The target is a bacterial dehydratase, and the site is an exposed edge of its beta sheet together with the neighbouring helices and loops. No binding measurements enter this account: every structure and every outcome is computed.

Target sequence: MYFEDFSLGQVFVTAARTITETDILTYAYLSGDHTALHTDAEYAKGTIFGERIAHGPLGAVISGGLLVRLGIFEGSALAALEHHWVFKGPIRLNDTIHSRVTIVELRETSDGERGVLQRKVEIVNQRGEVVQTGHAKLLIAKRPEAQAKTAAPTS

Starting design, a 92-residue minibinder: SDDLDNPGDIVTITAEAPEFDDADALAELRQGIRLTLLFDAGMVSRNPSPFAQRAARKYLEAVNRPPDSVEVSREGGIKRMTARLVVDLSPS

Predicted structure:
Amino acid sequence: MYFEDFSLGQVFVTAARTITETDILTYAYLSGDHTALHTDAEYAKGTIFGERIAHGPLGAVISGGLLVRLGIFEGSALAALEHHWVFKGPIRLNDTIHSRVTIVELRETSDGERGVLQRKVEIVNQRGEVVQTGHAKLLIAKRPEAQAKTAAPTS
Amino acid sequence: SDDLDNPGDIVTITAEAPEFDDADALAELRQGIRLTLLFDAGMVSRNPSPFAQRAARKYLEAVNRPPDSVEVSREGGIKRMTARLVVDLSPS
């Protein structure tokens, strides 16, 4: 989707995904973060969570992949200008999460050549709890209608 | 005002909880910044424009940088740690 295709207050909801022990272990091996809260079931029993939880960044990564599957920024994203992400609560072993994405700002750059889009992201579990939140500002291409207007038709 | 007059990607990640170990939280936030930059690079690399391709390279060049700042605060029984990194997207 191009800048002109979005509306203020528009909401996108991603598919859901269950976060499994395999996902947590894969992230631990990839990142090198083997902190016991994420990897040691007996240790985790003694914590306020009572079980292993996912790393905060794993939730953000999964949310990013779910966003990519929506395709709404495919080919139109020019640059990320700002990210603000907050880990508010745990993603527990075998929680199912999805993301709700709300368009909260739309404006043109001062030269009118590109768009600036800000989105709010909420990661929501199967109990309806928001466990992570984010805001992201994106420099996004405008529709290439001007390119279509200048293209010479073949005879 | 045009955000491109000061072109930078500002990545800010905050952890909030009643309590946490500072070293563990910092490590988690550093990984969050790294993964945000990798996601940004992947997303903009799909656009062939020279601007988007430069942005993608800048994110990738920054993925192993430590945060520019780390702040810890406590308010109303909630502890917060915020890590911040700025990526310069200018052509120089």

The binder's first strand pairs with the target strand from L81 to F87. Its first helix lies across target P57, V61, G64 and V68 and reaches H83, while its second helix sits by target L78 and A80.

## Mutant 1: positions 10 and 49

I to T at position 10, together with S to D at position 49, appears beneficial to predicted binding. On the binder's first strand, T10 keeps the backbone hydrogen bonds that I10 makes with target L81 and H83. Loop residue S49 only grazes target L78, whereas D49 rests against it and forms a salt bridge with target R114. Elsewhere, the binder gains packing on target I48 and A79 and loses some on P57 and F73. The new charge pair is a plausible reason for the gain, but neither mutation is tested alone. Both enter the running best.

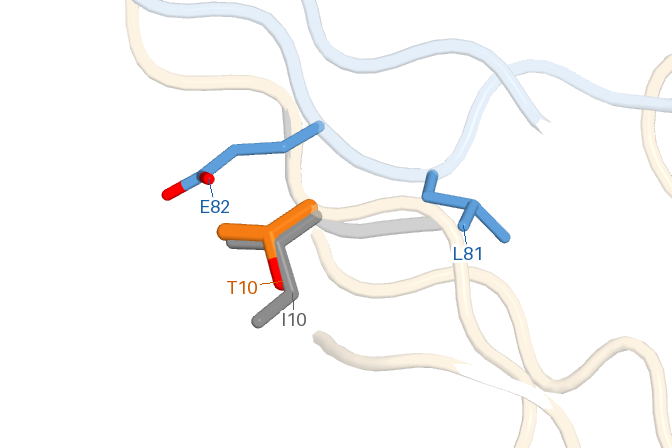
I to T at position 10 near target L81 and E82, with the old side chain gray, the new one orange and target residues blue. Only one of the repeated predictions is pictured each time, with dashes for its possible hydrogen bonds; a bond that most other predictions lack is treated as absent in the text.

## Mutant 2: position 24

With D to L at position 24, binding is expected to stay level with the running best. D24, in the binder's first helix, packs against target T35, and leucine only brushes it. That contact probably contributes little, and D24 stays.

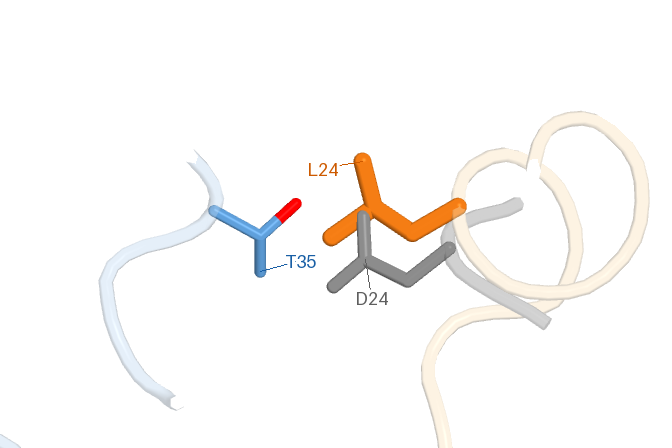
D to L at position 24, beside target T35.

## Mutant 3: position 11

V to P at position 11, compared with the running best, is predicted to reduce affinity sharply. V11 packs on target H83 from the middle of the paired strand, and the mutant yields no reliable bound structure. Proline lacks a backbone NH and restricts backbone angles, so it may distort the strand between binder T10 and T12, which both hydrogen bond to the target. V11 stays.

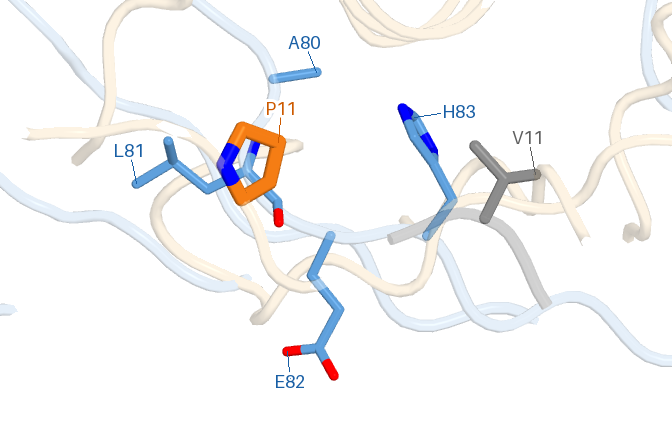
V to P at position 11, overlaid on the earlier design's pose, with target A80, L81, E82 and H83.

## Mutant 4: position 13

I to K at position 13 appears highly detrimental to predicted binding. From the same binder strand, I13 lies against target W85 and F87. The lysine mutant cannot be placed on the target with confidence. A likely reason is the cost of burying a polar, charged group against this aromatic patch. I13 stays.

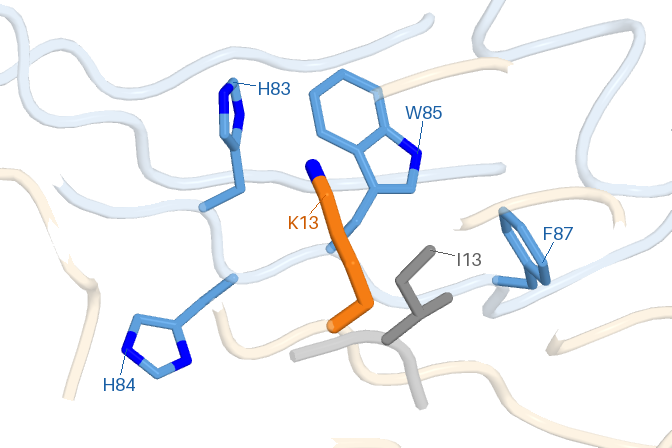
I to K at position 13, overlaid on the earlier design's pose, with target H83, H84, W85 and F87.

## Mutant 5: position 4

Once L to I at position 4 is considered, binding is expected to match the running best. Either side chain reaches from the binder's N-terminal loop to pack on target T109 and L139, so the exact branching seems unimportant. L4 is kept.

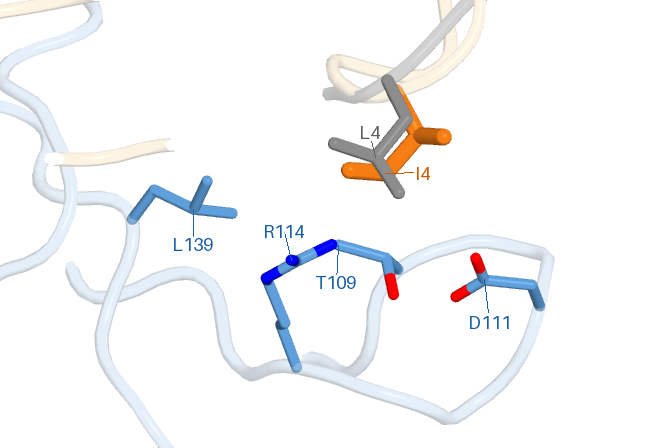
L to I at position 4, among target T109, D111, R114 and L139.

## Mutant 6: position 19

E to G at position 19 is predicted to reduce affinity greatly relative to the running best. E19, in a binder loop, makes only glancing contact with target I48, and glycine makes no lasting contact, too small a change to explain the result. Farther away, binder D2 loses its salt bridge to target R107, and binder V11 and I13 lose their packing on target H83 and W85. Glycine may loosen the loop that follows the paired strand. E19 stays.

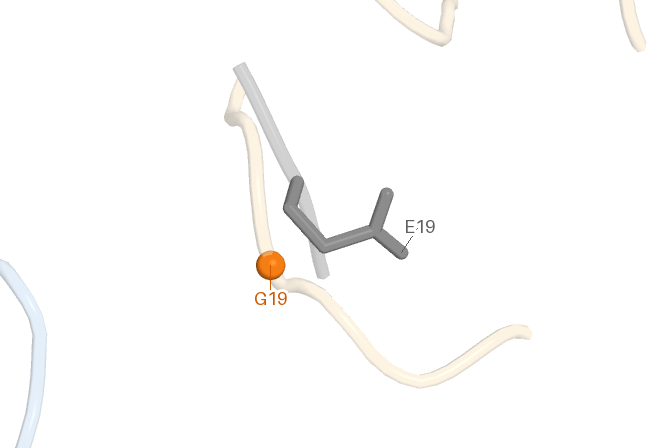
E to G at position 19, with no target residue near enough to draw.

## Mutant 7: positions 13 and 52

I to H at position 13, with A to V at position 52, appears very damaging to predicted binding. In the running best, I13 packs on target W85 and F87, and A52, in the second helix, packs on target L78. The mutant has no trustworthy pose. Histidine may be too polar for the aromatic patch, as lysine seems to be, or valine may crowd L78; the two effects cannot be separated. Neither mutation is kept.

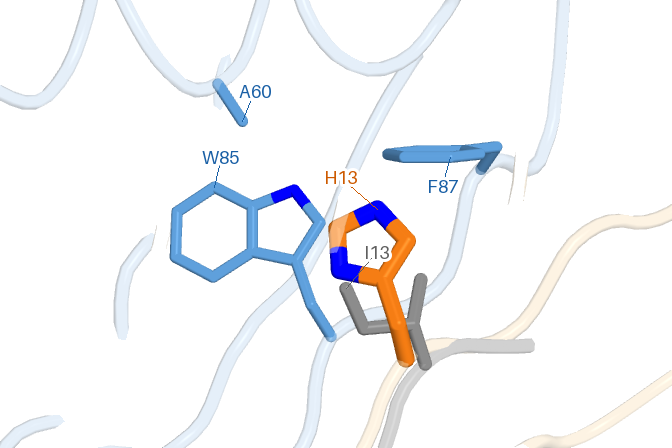
I to H at position 13, overlaid on the earlier design's pose, with target A60, W85 and F87.

## Mutant 8: position 52

With A to M at position 52, binding is expected to fall far below the running best. Methionine still touches target L78, but binder L4 shifts from target T109 to R114, and binder V11 and D40 both lose their packing on target H83. This suggests that there is room for little more than a methyl group, and that a larger side chain displaces the binder. The valine result is consistent with that. A52 stays.

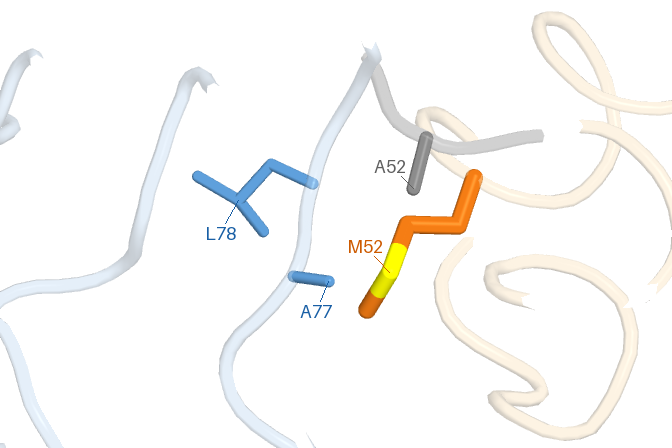
A to M at position 52, next to target A77 and L78.

## Mutant 9: positions 28 and 39

E to F at position 28, plus F to Y at position 39, is predicted to reduce affinity severely compared with the running best. Both sit in the binder's first helix. E28 packs on target P57 and hydrogen bonds to the backbone of target G56, despite lying near the like charge of target D33. F28 packs on target G56, P57 and F87 but cannot make that bond, and binder L29 loses F87 while binder P18 loses target I48. Y39 keeps the contacts with target G64 and V68, adding a hydroxyl at a nonpolar surface. Either mutation could be responsible, and both are dropped.

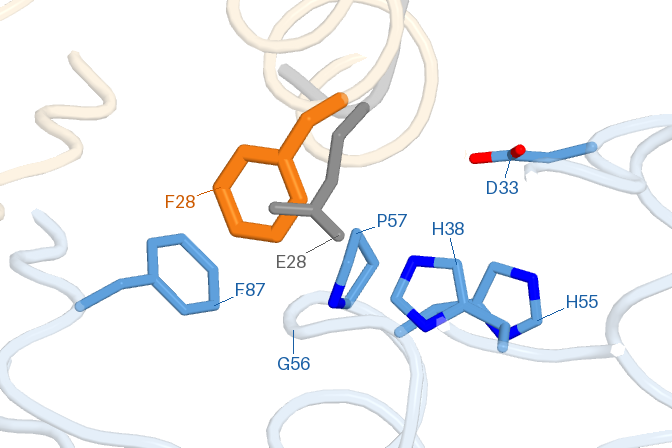
E to F at position 28, among target D33, H38, H55, G56, P57 and F87.

## Mutant 10: position 40

D to G at position 40 appears detrimental to predicted binding. From the first helix, D40 packs on target A80 and H83 and hydrogen bonds to H83. Glycine makes no steady contact, and the binder also loses links to target R107 and E82, along with the packing of its V11 on H83. Removing the side chain probably leaves a gap, and glycine may weaken the helix too. The mutation is dropped.

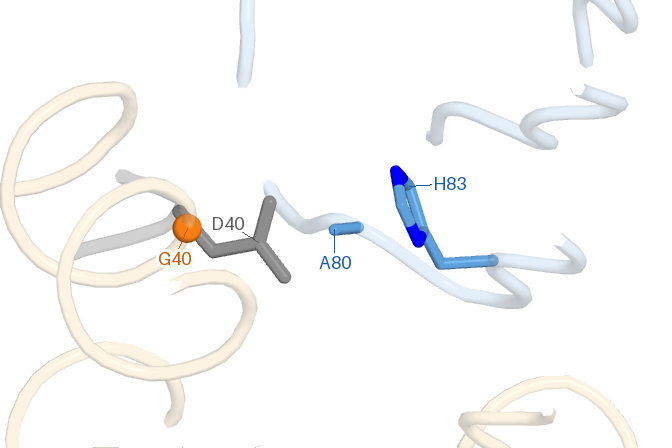
D to G at position 40, facing target A80 and H83.

## Mutant 11: position 32

Once G to N at position 32 is considered, binding is expected to decrease relative to the running best. G32, in the first helix, just skims target P57. Asparagine reaches target F87, while binder I13 loses contact with target W85. The amide may be too bulky or too polar for this nonpolar spot, so G32 stays.

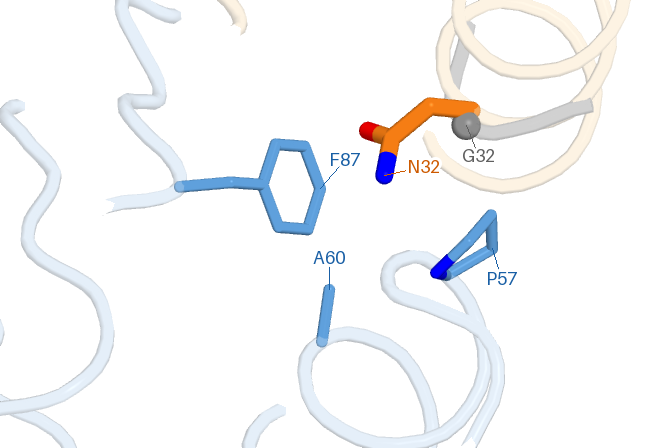
G to N at position 32, near target P57, A60 and F87.

## Mutant 12: position 9

D to L at position 9, compared with the running best, is predicted to enhance affinity. D9, early in the paired strand, packs on target A80 and L81 and hydrogen bonds to the backbone of target E82. Leucine gives up that bond but packs on all three residues. It probably suits the nonpolar A80 and L81 better, and it removes a negative charge from beside E82. Although binder V11 loses target H83 and binder M43 loses target L138, L9 joins the running best.

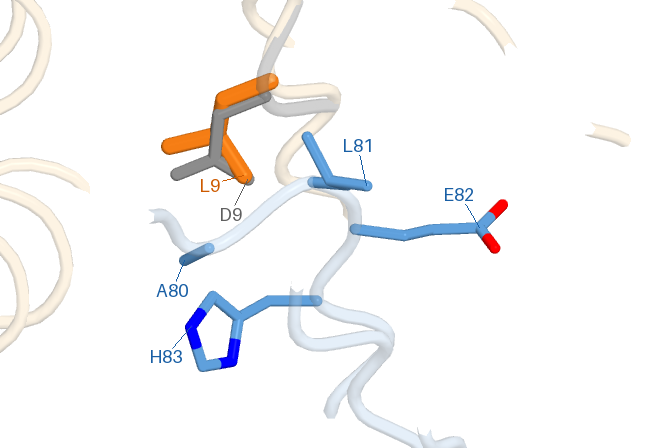
D to L at position 9, along target A80, L81, E82 and H83.

## Mutant 13: position 31

Q to D at position 31 appears inconsequential for predicted binding. Q31, in the first helix, has only marginal contact with target Y27 and S31. Aspartate puts a like charge near target D33 without a clear penalty, perhaps because water screens it. Q31 stays.

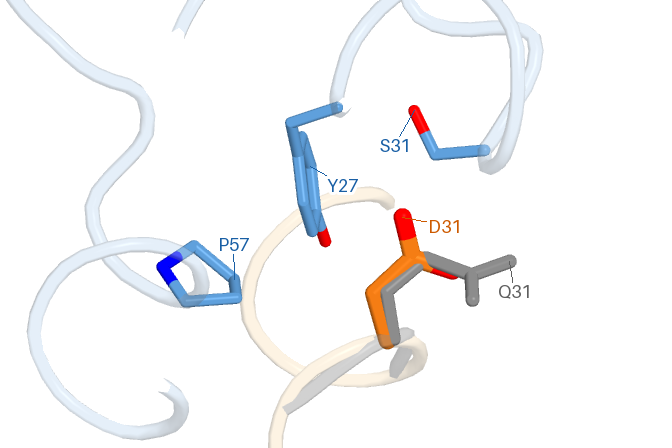
Q to D at position 31, near target Y27, S31 and P57.

## Mutant 14: position 43

With M to V at position 43, binding is expected to stay level with the running best. M43, late in the first helix, packs on target A77. The shorter valine hardly reaches target V68 or A77, and binder V44 also loses A77. Close packing on that alanine seems dispensable. M43 is kept.

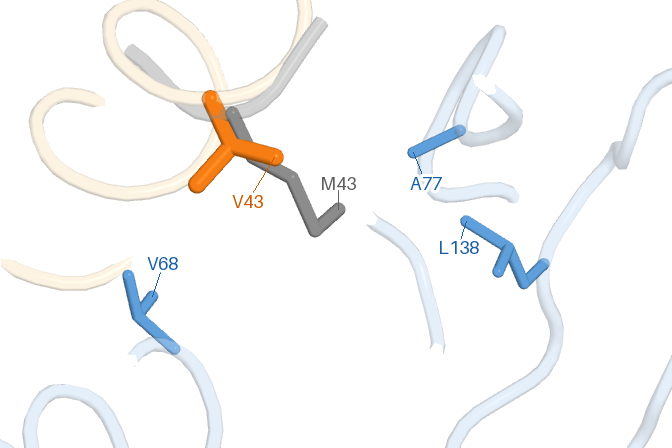
M to V at position 43, near target V68, A77 and L138.

## Mutant 15: positions 14 and 16

T to I at position 14, with E to P at position 16, is predicted to preserve the affinity of the running best. I14 keeps the backbone hydrogen bonds to target W85 and F87 and the packing on V86, and adds packing on H84. P16 rests on target F87 but gives up a backbone bond to it, packing on V86 and a salt bridge to K88. Binder A15 gains contact with target F87, and binder E19 with target T47 and I48. Gains and losses may cancel, and the end of the strand seems to tolerate proline better than its middle. Neither mutation is kept.

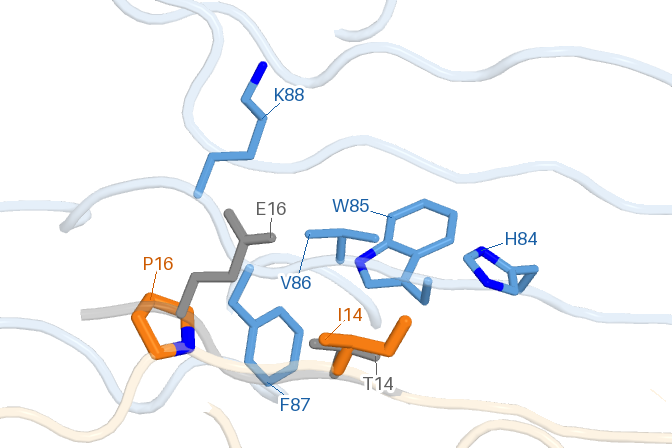
T to I at position 14 and E to P at position 16, along target H84 to K88.

## Mutant 16: position 2

D to E at position 2 appears neutral for predicted binding. In the binder's N-terminal loop, D2 forms a salt bridge with target R107 and a hydrogen bond to the backbone of target S110. The longer glutamate loses that bond but packs against and pairs with both target R107 and K137. The exchange looks even, and D2 stays.

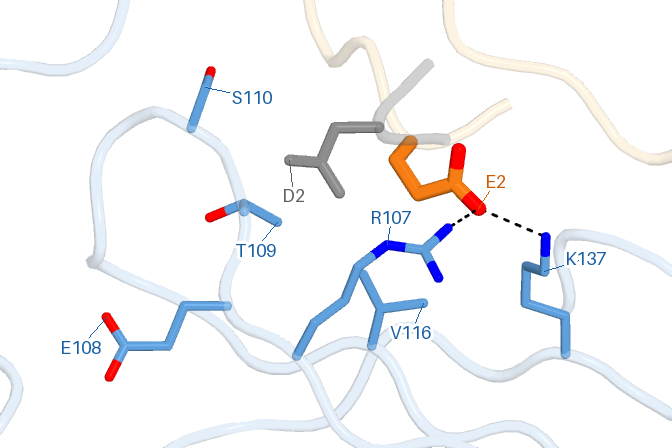
D to E at position 2, near target R107, T109, S110 and K137.

## Mutant 17: positions 49 and 59

Once D to E at position 49 and Y to F at position 59 are considered together, binding is expected to decrease relative to the running best. E49 keeps both the packing on target L78 and the salt bridge to target R114. In the second helix, F59 packs on target A80 but lacks the hydroxyl with which Y59 bonds to that residue's backbone. The lost bond is the more obvious suspect, though the longer acid could also matter. Both mutations are dropped.

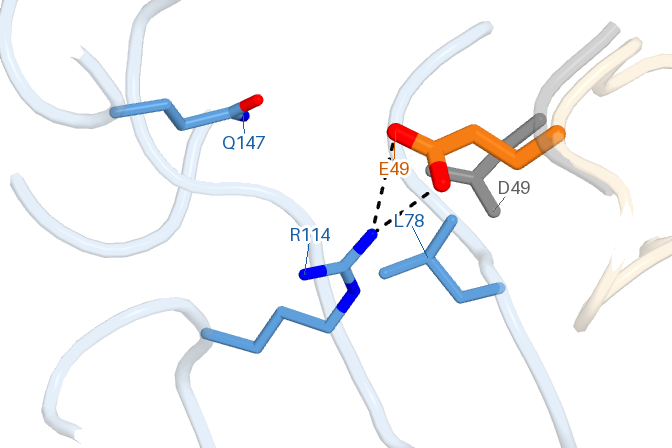
D to E at position 49, with target L78, R114 and Q147.

## Mutant 18: position 40

D to Y at position 40, compared with the running best, is predicted to enhance affinity. Tyrosine keeps the packing on target A80 and H83 and the hydrogen bond to H83, and it reaches target R119 for another hydrogen bond. Binder T10 and V11 gain packing on target H84 and H83 respectively, while binder I13 loses target W85. Taken with the glycine result, this suggests that the position benefits from filling space and hydrogen bonding, with no need for a negative charge. Y40 is kept.

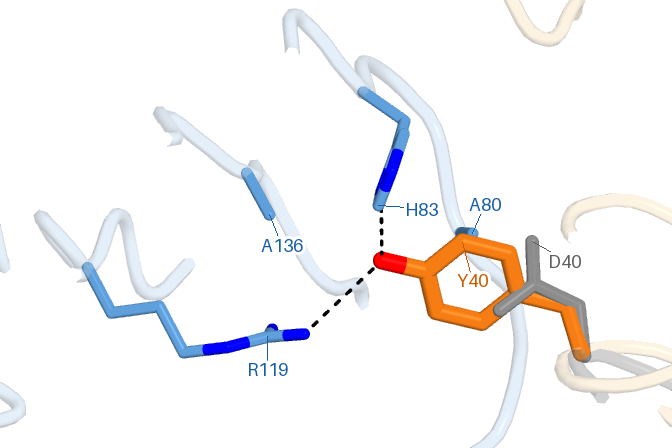
D to Y at position 40, among target A80, H83, R119 and A136.

## The overall best and what the target favors

The overall best is mutant 18, which carries T10, D49, L9 and Y40. It has a confidently modelled interface and is predicted to bind far better than the starting design.

Final sequence: SDDLDNPGLTVTITAEAPEFDDADALAELRQGIRLTLLFYAGMVSRNPDPFAQRAARKYLEAVNRPPDSVEVSREGGIKRMTARLVVDLSPS

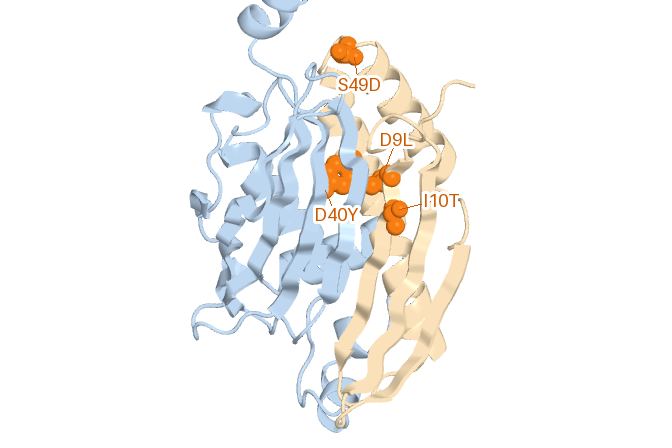
The whole final complex, with the target pale blue, the binder pale orange and the side chains that differ from the start as orange spheres.

The predictions favor a binder that extends the target's sheet, with backbone hydrogen bonds from binder positions 10, 12, 14 and 16 to target L81, H83, W85 and F87. Along that strand they favor leucine at 9, valine over proline at 11, and a nonpolar side chain at 13 against target F87. In the first helix, they favor tyrosine at 40, bonding to target H83 and R119.

Binder positions 32 and 52 seem best left small, as glycine and alanine. With less certainty, since these are only changed in pairs, the predictions favor aspartate at 49 facing target R114, E28 and Y59 bonding to the target backbone, and F39 against target G64 and V68. Positions 2, 4, 24, 31 and 43 tolerate the substitutions tried.

The changes to avoid, on this computed evidence, are proline in the middle of the paired strand, charge at 13, extra bulk at 32 or 52, and glycine at 19 or 40.